# Tuning a minibinder against a DUF2794 domain-containing protein

The target, from a bacterial DUF2794 domain-containing protein: MQEVRGSIPLGSTMVIMKKASFQKIELNKILQLYGFMVSKGIWKDYSISFLKEIAVFSVYTRSSDWALFSIKKSPKHLKTGMLYSVVGMDGRIIKCSNDLNAALRAIKHKQLKIHLI

The starting minibinder, 93 residues long: MPPFTKKDRKEIKKFAKLMTRIALKVYKDSGVEADKEEMISASKAGVESYGANKLLEAGVSDKDEEAFQALVDAYGDNASDIVEEAYEEVMAE

Predicted structure:
Amino acid sequence: MQEVRGSIPLGSTMVIMKKASFQKIELNKILQLYGFMVSKGIWKDYSISFLKEIAVFSVYTRSSDWALFSIKKSPKHLKTGMLYSVVGMDGRIIKCSNDLNAALRAIKHKQLKIHLI
Amino acid sequence: MPPFTKKDRKEIKKFAKLMTRIALKVYKDSGVEADKEEMISASKAGVESYGANKLLEAGVSDKDEEAFQALVDAYGDNASDIVEEAYEEVMAE
């Protein structure tokens, strides 16, 4: 199983393979948007996954088993300008960027547009 | 910017407590440590985002980005005591 709700602690420090993760500053930016959307009652829950090649932050409404949006960090795609990617509920990529703020703005704009319709 | 009313302060504190609780859970789930100053900074930034939305709802124009950001910064500065109170209350639970 590659996805776990919650953090995955590192094992032995001498021989472990580092997993992709979010840095503190990245989590702070994600939390600003997440907290805002929770306060509006739009997002209800989240999950975080740390895999060998990607880290994923996903947000949910209580009425769905599928993530409403996912933010994927893929360090191997830094050189192609796709460090962060945003995926919607239909599995399609909404935005790729090396700028996390641009990815978060894309989520915010898409979410607010859906809410207005 | 007018002073916060009692109602405003109550709403801001409720939101700041929510931000603090969310940050604690997310950091714990991520295996990331954050000290008090980092937690307060994150919560204050969230309150500034909340304040930006409130200013827009009140009809404040965001066409002049510098002027608008100055109002958002002032909102956050005026809420600093509330953010710190919220942090201490959550941590005392």
């Amino acid at each position: 199983m590659q996805e776990v709700r919650g953090s995955i602690p590192l094992g032995s420090t001498m021989v472990i393979m580092k997993k992709a993760s979010f840095q503190k500053i990245e989590l702070n930016k994600i939390l600003q948007l997440y907290g805002f959307m929770v306060s509006k009652g739009i997002w209800k829950d989240y999950s975080i996954s740390f895999l060998k090649e990607i880290a994923v932050f996903s947000v949910y409404t209580r009425s769905s088993d599928w993530a409403l949006f996912s933010i994927k960090k893929s360090p191997k795609h830094l050189k192609t300008g796709m460090l962060y990617s945003v995926v919607g509920m239909d599995g399609r990529i909404i935005k790729c960027s090396n700028d996390l703020n641009a990815a978060l703005r894309a989520i915010k704009h898409k979410q607010l547009k859906i809410h207005l319709i | 910017m007018p002073p916060f009313t009692k109602k405003d302060r109550k709403e801001i504190k409720k939101f700041a407590k929510l931000m603090t609780r969310i940050a604690l859970k997310v950091y714990k789930d991520s295996g990331v440590e954050a000290d008090k100053e980092e937690m307060i900074s994150a919560s204050k930034a969230g309150v500034e985002s909340y304040g930006a939305n409130k200013l827009l709802e009140a009809g404040v124009s965001d066409k002049d980005e510098e002027a608008f950001q100055a109002l958002v910064d002032a909102y956050g500065d005026n809420a600093s005591d509330i953010v710190e109170e919220a942090y201490e209350e959550v941590m005392a639970e």

The site centred on the target helix spanning Lys24 to Lys40, along with the nearby strand residues Tyr46, Ile48, Phe50 and Phe57. The binder faced it mainly with helices 1 and 2. All structures and binding effects here were computed, not measured.

## Helix 2 surface and the helix 1 face

Round 1 changed binder Ser41 to Glu and Glu48 to Lys, two helix 2 residues without lasting target contacts. Predicted affinity was higher, and this became the current lead. Neither new residue engaged the target consistently, so the contacts did not explain the gain, and neither mutation could be credited alone.

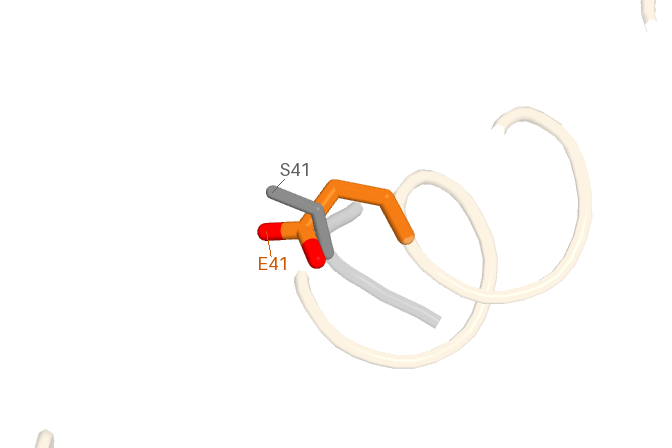
Ser41 to Glu, with no target residue near enough to draw; close-ups show old side chains in gray, new ones in orange and target residues in blue. Dashes in these pictures mark polar contacts in a single prediction; the text follows the consensus of the predictions, so the two can differ.

Round 2 mutated Val26 to Leu in helix 1, where valine touched target Leu27, Leu31, Tyr46 and Ile48. The mutation raised predicted affinity and was kept. Leucine reached target Phe57 instead of Ile48 and added a backbone hydrogen bond to Tyr46, while binder Ala23, Ser30 and Ala45 gained contacts. The longer side chain probably filled this hydrophobic pocket better.

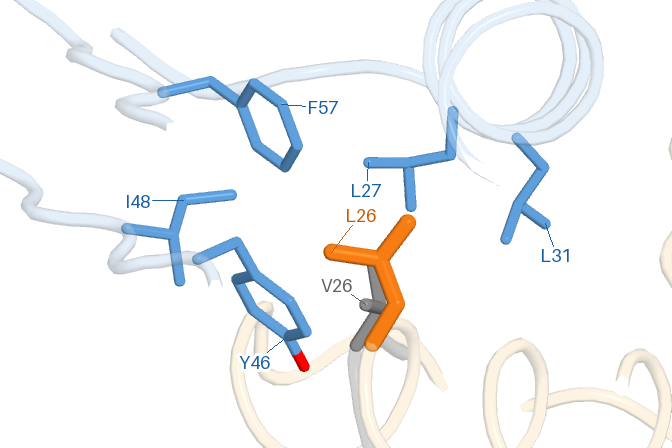
Val26 to Leu, with target Leu27, Leu31, Tyr46, Ile48 and Phe57.

Round 3 took the neighbouring Tyr27 to Phe. Tyrosine lay against target Lys24 and Leu27 and hydrogen-bonded to Asn28. Predicted affinity was about the same, so the current lead stayed. Phenylalanine preserved the packing without that bond, suggesting that the ring mattered more than its hydroxyl.

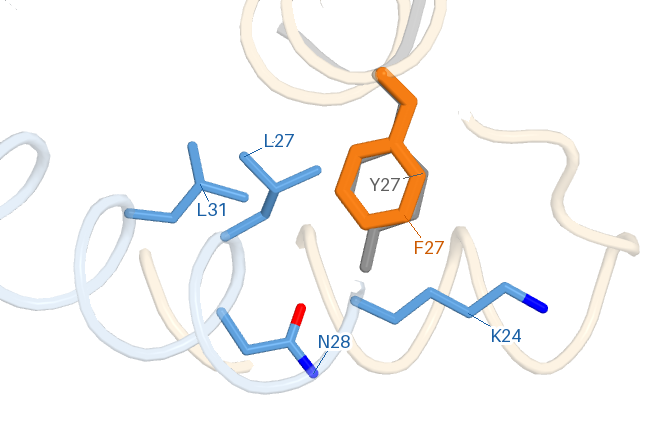
Tyr27 to Phe, with target Lys24, Leu27, Asn28 and Leu31.

In round 4, Leu18 to Ser replaced a helix 1 residue that only grazed target Val38. Predicted affinity hardly moved, and leucine was retained. Serine made no persistent contact, but there was apparently little to lose here.

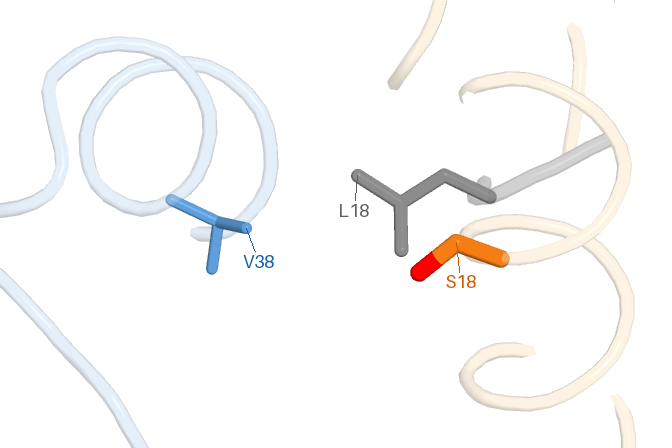
Leu18 to Ser, beside target Val38.

Round 5 tried Leu26 to Phe, where leucine sat among target Leu27, Leu31, Tyr46 and Phe57. Predicted affinity was much lower, and the mutation was dropped. The ring touched those residues plus Ile30, but the backbone bond to Tyr46 disappeared, as did contacts made by binder Tyr27, Ala45 and Ser49. A rigid ring may have been too bulky to seat properly.

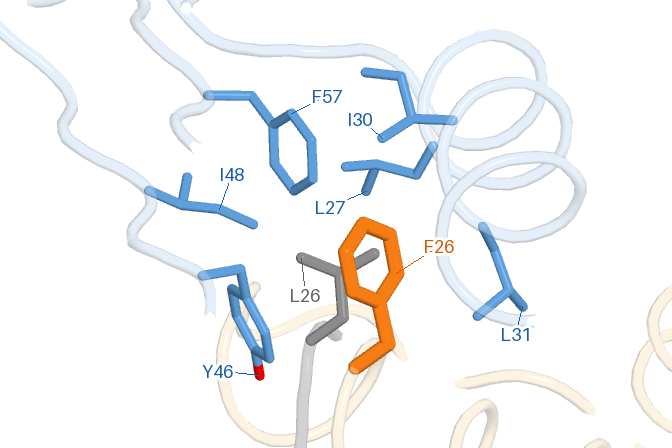
Leu26 to Phe, with target Leu27, Ile30, Leu31, Tyr46, Ile48 and Phe57.

Round 6 paired Leu26 to Tyr, in the same pocket, with Ala42 to Tyr on helix 2, where alanine brushed target Asn28 and Leu31. The pair was rejected with far lower predicted affinity. No reliable bound arrangement emerged. Crowding seemed plausible, though either tyrosine could have been responsible.

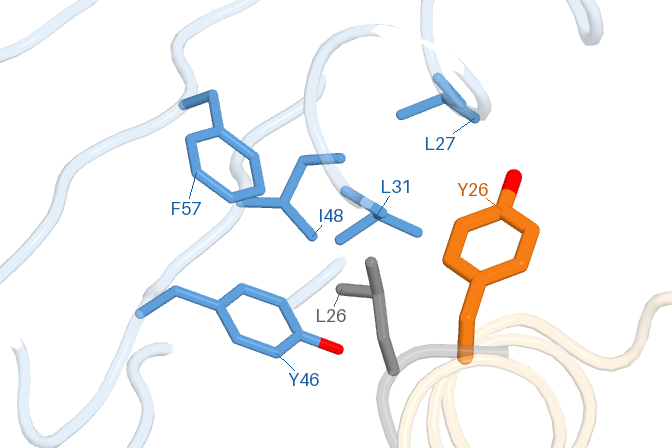
Leu26 to Tyr, with target Leu27, Leu31, Tyr46, Ile48 and Phe57.

Round 7 changed Leu26 to Lys, again at the position facing target Leu27, Leu31, Tyr46 and Phe57. Predicted affinity fell steeply, so leucine stayed. This binder could not be placed with confidence either. The likely cost was burying a charge among hydrophobic side chains.

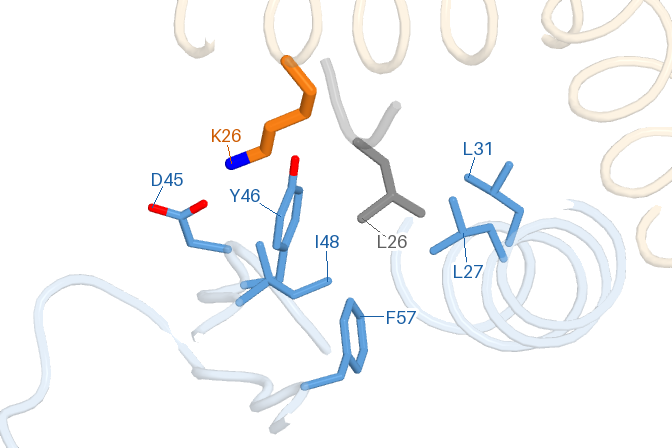
Leu26 to Lys, overlaid on the earlier design's pose, with target Leu27, Leu31, Asp45, Tyr46, Ile48 and Phe57.

## Around target Phe36 and Tyr46

Round 8 mutated Ser49 to Gly in helix 2. Serine rested on target Gln32 and Phe36 and hydrogen-bonded to the Phe36 backbone. Predicted affinity was much higher, making this the current lead. Glycine only skimmed target Gln32, Gly35, Phe36 and Ser39, but binder Phe15 reached target Val38, binder Tyr50 reached target Ser39, and binder Gln69 hydrogen-bonded to target Gln32. Glycine usually costs helix stability, yet removing the side chain here probably let the helices settle closer together.

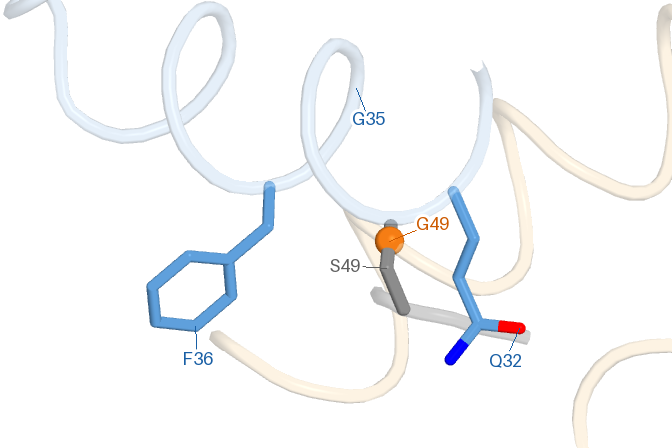
Ser49 to Gly, with target Gln32, Gly35 and Phe36.

Round 9 changed Ala52 to Trp, a turn further along, where alanine touched target Phe36. With predicted affinity essentially level, alanine stayed. Tryptophan spread over target Gln32, Leu33, Phe36 and Lys108, while binder Tyr50 lost target Ser39. The gains and the loss may have cancelled.

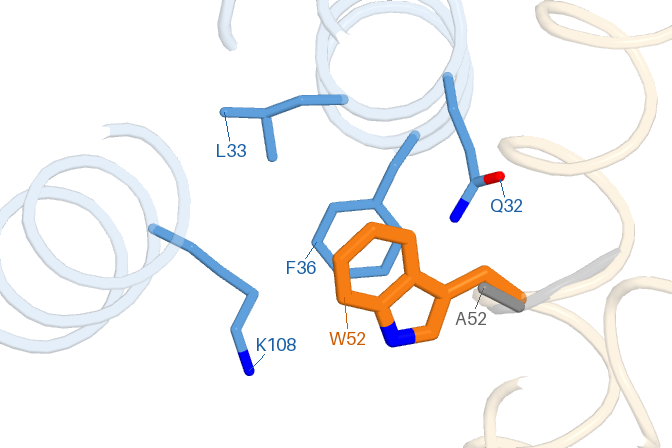
Ala52 to Trp, with target Gln32, Leu33, Phe36 and Lys108.

In round 10, Asp29 to Glu lengthened a helix 1 residue that hydrogen-bonded to target Tyr46. Predicted affinity was similar, and the current lead stood. Glutamate held the bond and leaned on target Tyr46 and Ile48, so either acid seemed adequate.

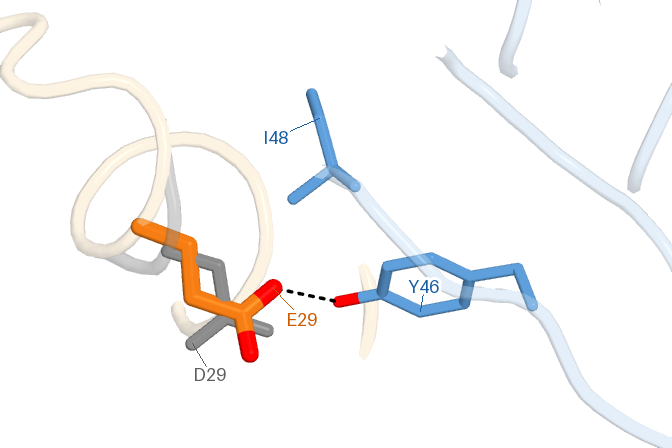
Asp29 to Glu, with target Tyr46 and Ile48.

Round 11 tested Lys48 to Leu on helix 2, where lysine lay against target Gln32. It made no real difference to predicted affinity and was not kept. Leucine touched the same glutamine, while binder Gln69 lost its bond to it and binder Asn53 gained packing against target Ser39. The positive charge appeared dispensable.

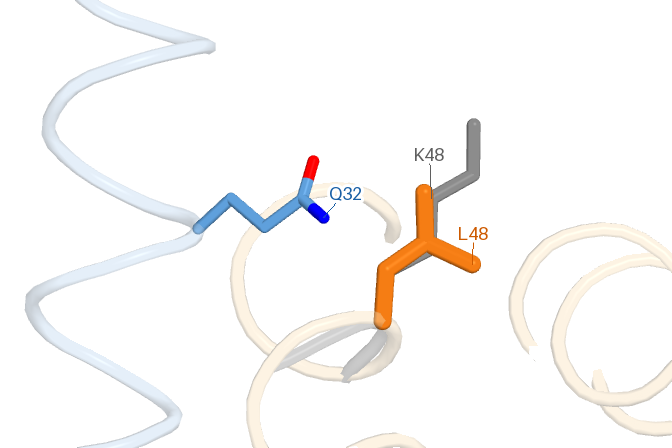
Lys48 to Leu, beside target Gln32.

Round 12 took Gly49 to Gln, where glycine lightly met target Gln32, Gly35, Phe36 and Ser39. Predicted affinity was lower, so glycine remained. Glutamine made only glancing contact with target Gln32, Leu33 and Lys108. Binder Leu18 and Met19 gained packing, while Phe15, Tyr27 and Glu38 lost some. As with serine, a side chain here probably prevented the fit that glycine allowed.

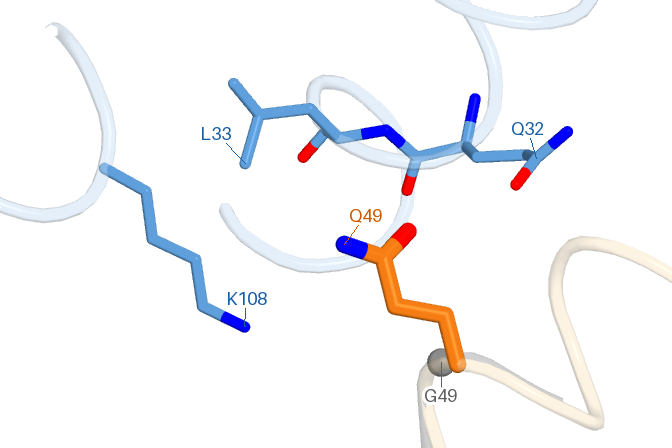
Gly49 to Gln, with the old binder overlaid on the new pose, near target Gln32, Leu33 and Lys108.

## The patch at target Lys24

Round 13 combined Tyr27 to Thr with Glu38 to Trp. The tyrosine contacted target Lys24, Leu27 and Asn28, and the helix 2 glutamate formed a salt bridge with target Lys24. The result was lower predicted affinity, and neither was carried forward. Threonine lost touch with the target, tryptophan took over tyrosine's partners, and binder Asp35 supplied a replacement salt bridge. Binder Leu26 also lost target Phe57. The rearranged patch apparently fitted less well, though the two mutations' effects could not be separated.

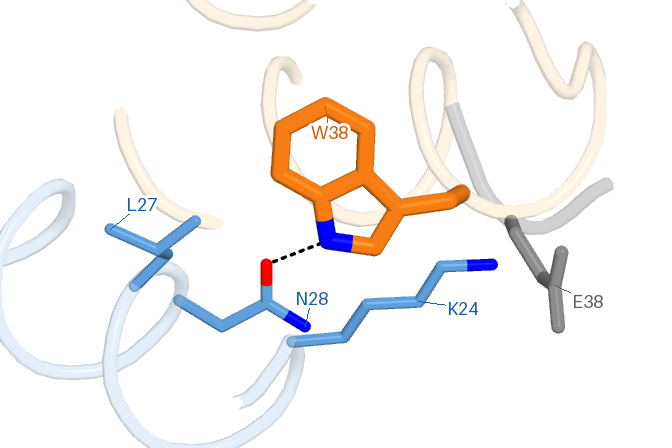
Glu38 to Trp, with target Lys24, Leu27 and Asn28.

## Helix 3 and its neighbours

Round 14 made Leu56 to Val on helix 2 and Glu65 to Trp on helix 3. Leucine touched target Phe36, and glutamate formed a salt bridge with target Arg105. Predicted affinity held roughly steady, and the current lead stayed. Valine scarcely reached Phe36, while tryptophan lay against Arg105. Either these contacts contributed little or the changes offset each other.

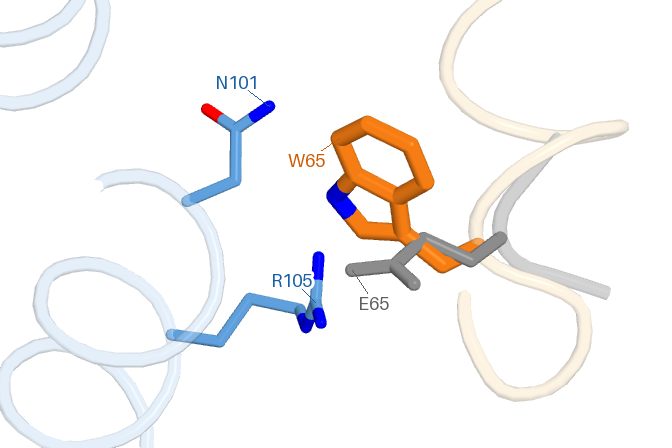
Glu65 to Trp, with target Asn101 and Arg105.

Round 15 mutated Val72 to Asn on helix 3, where valine brushed target Gln32. Predicted affinity was comparable, so valine was retained. Asparagine hydrogen-bonded to Gln32, but binder Gln69 lost its own bond there and binder Glu65 lost its salt bridge. This looked like a trade among polar contacts.

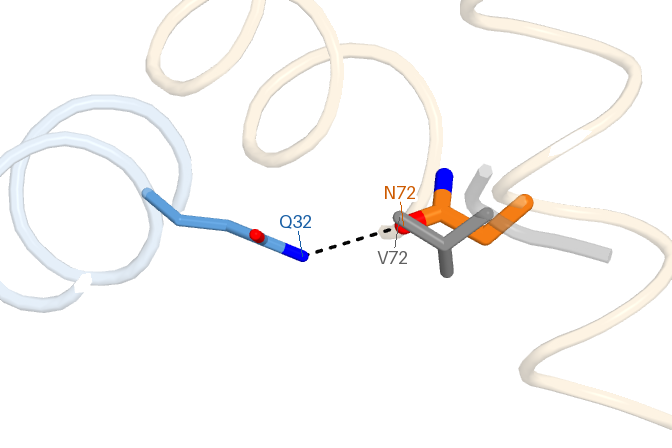
Val72 to Asn, beside target Gln32.

## The pocket at target Leu31

Round 16 changed Leu26 to Met, where leucine contacted target Leu27, Leu31, Tyr46 and Phe57. Predicted affinity was about equal, and leucine stayed. Methionine kept those contacts and the backbone bond, and added target Ile30. Its flexibility probably let it adapt where phenylalanine could not.

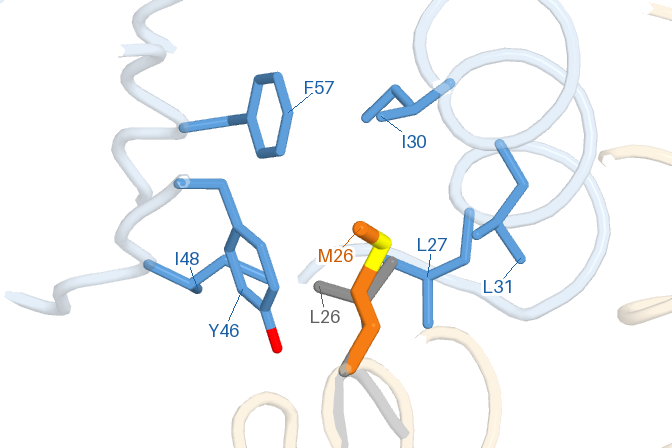
Leu26 to Met, with target Leu27, Ile30, Leu31, Tyr46, Ile48 and Phe57.

## The whole interface

The best design was the one from round 8: MPPFTKKDRKEIKKFAKLMTRIALKLYKDSGVEADKEEMIEASKAGVKGYGANKLLEAGVSDKDEEAFQALVDAYGDNASDIVEEAYEEVMAE

It carried Val26 to Leu, Ser41 to Glu, Glu48 to Lys and Ser49 to Gly. Its predicted affinity was much higher than the starting design's, and its interface was modelled with confidence.

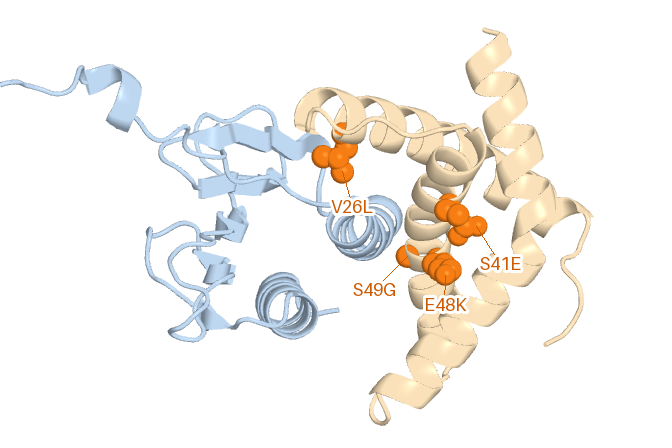
The final complex, with the target pale blue, the binder pale orange and side chains that differ from the start as orange spheres.

Against this target, the predictions favored leucine or methionine at binder position 26, filling the pocket formed by target Leu27, Leu31, Tyr46 and Phe57. They also favored glycine at binder position 49, opposite target Gly35 and Phe36. An aromatic ring at binder position 27 and glutamate at 38 seemed worth keeping near target Lys24, although they were only removed together. Binder Glu41 and Lys48 helped as a pair, for unclear reasons, and positions 18, 29, 48, 52, 56, 65 and 72 tolerated the other substitutions tried.

The predictions disfavored phenylalanine and lysine at binder position 26, and valine less severely. They also argued against paired tyrosines at 26 and 42, and against serine or glutamine at 49. Extra contacts around the rim brought no predicted benefit, so the priorities appeared to be a well-filled pocket and room for the helices to meet.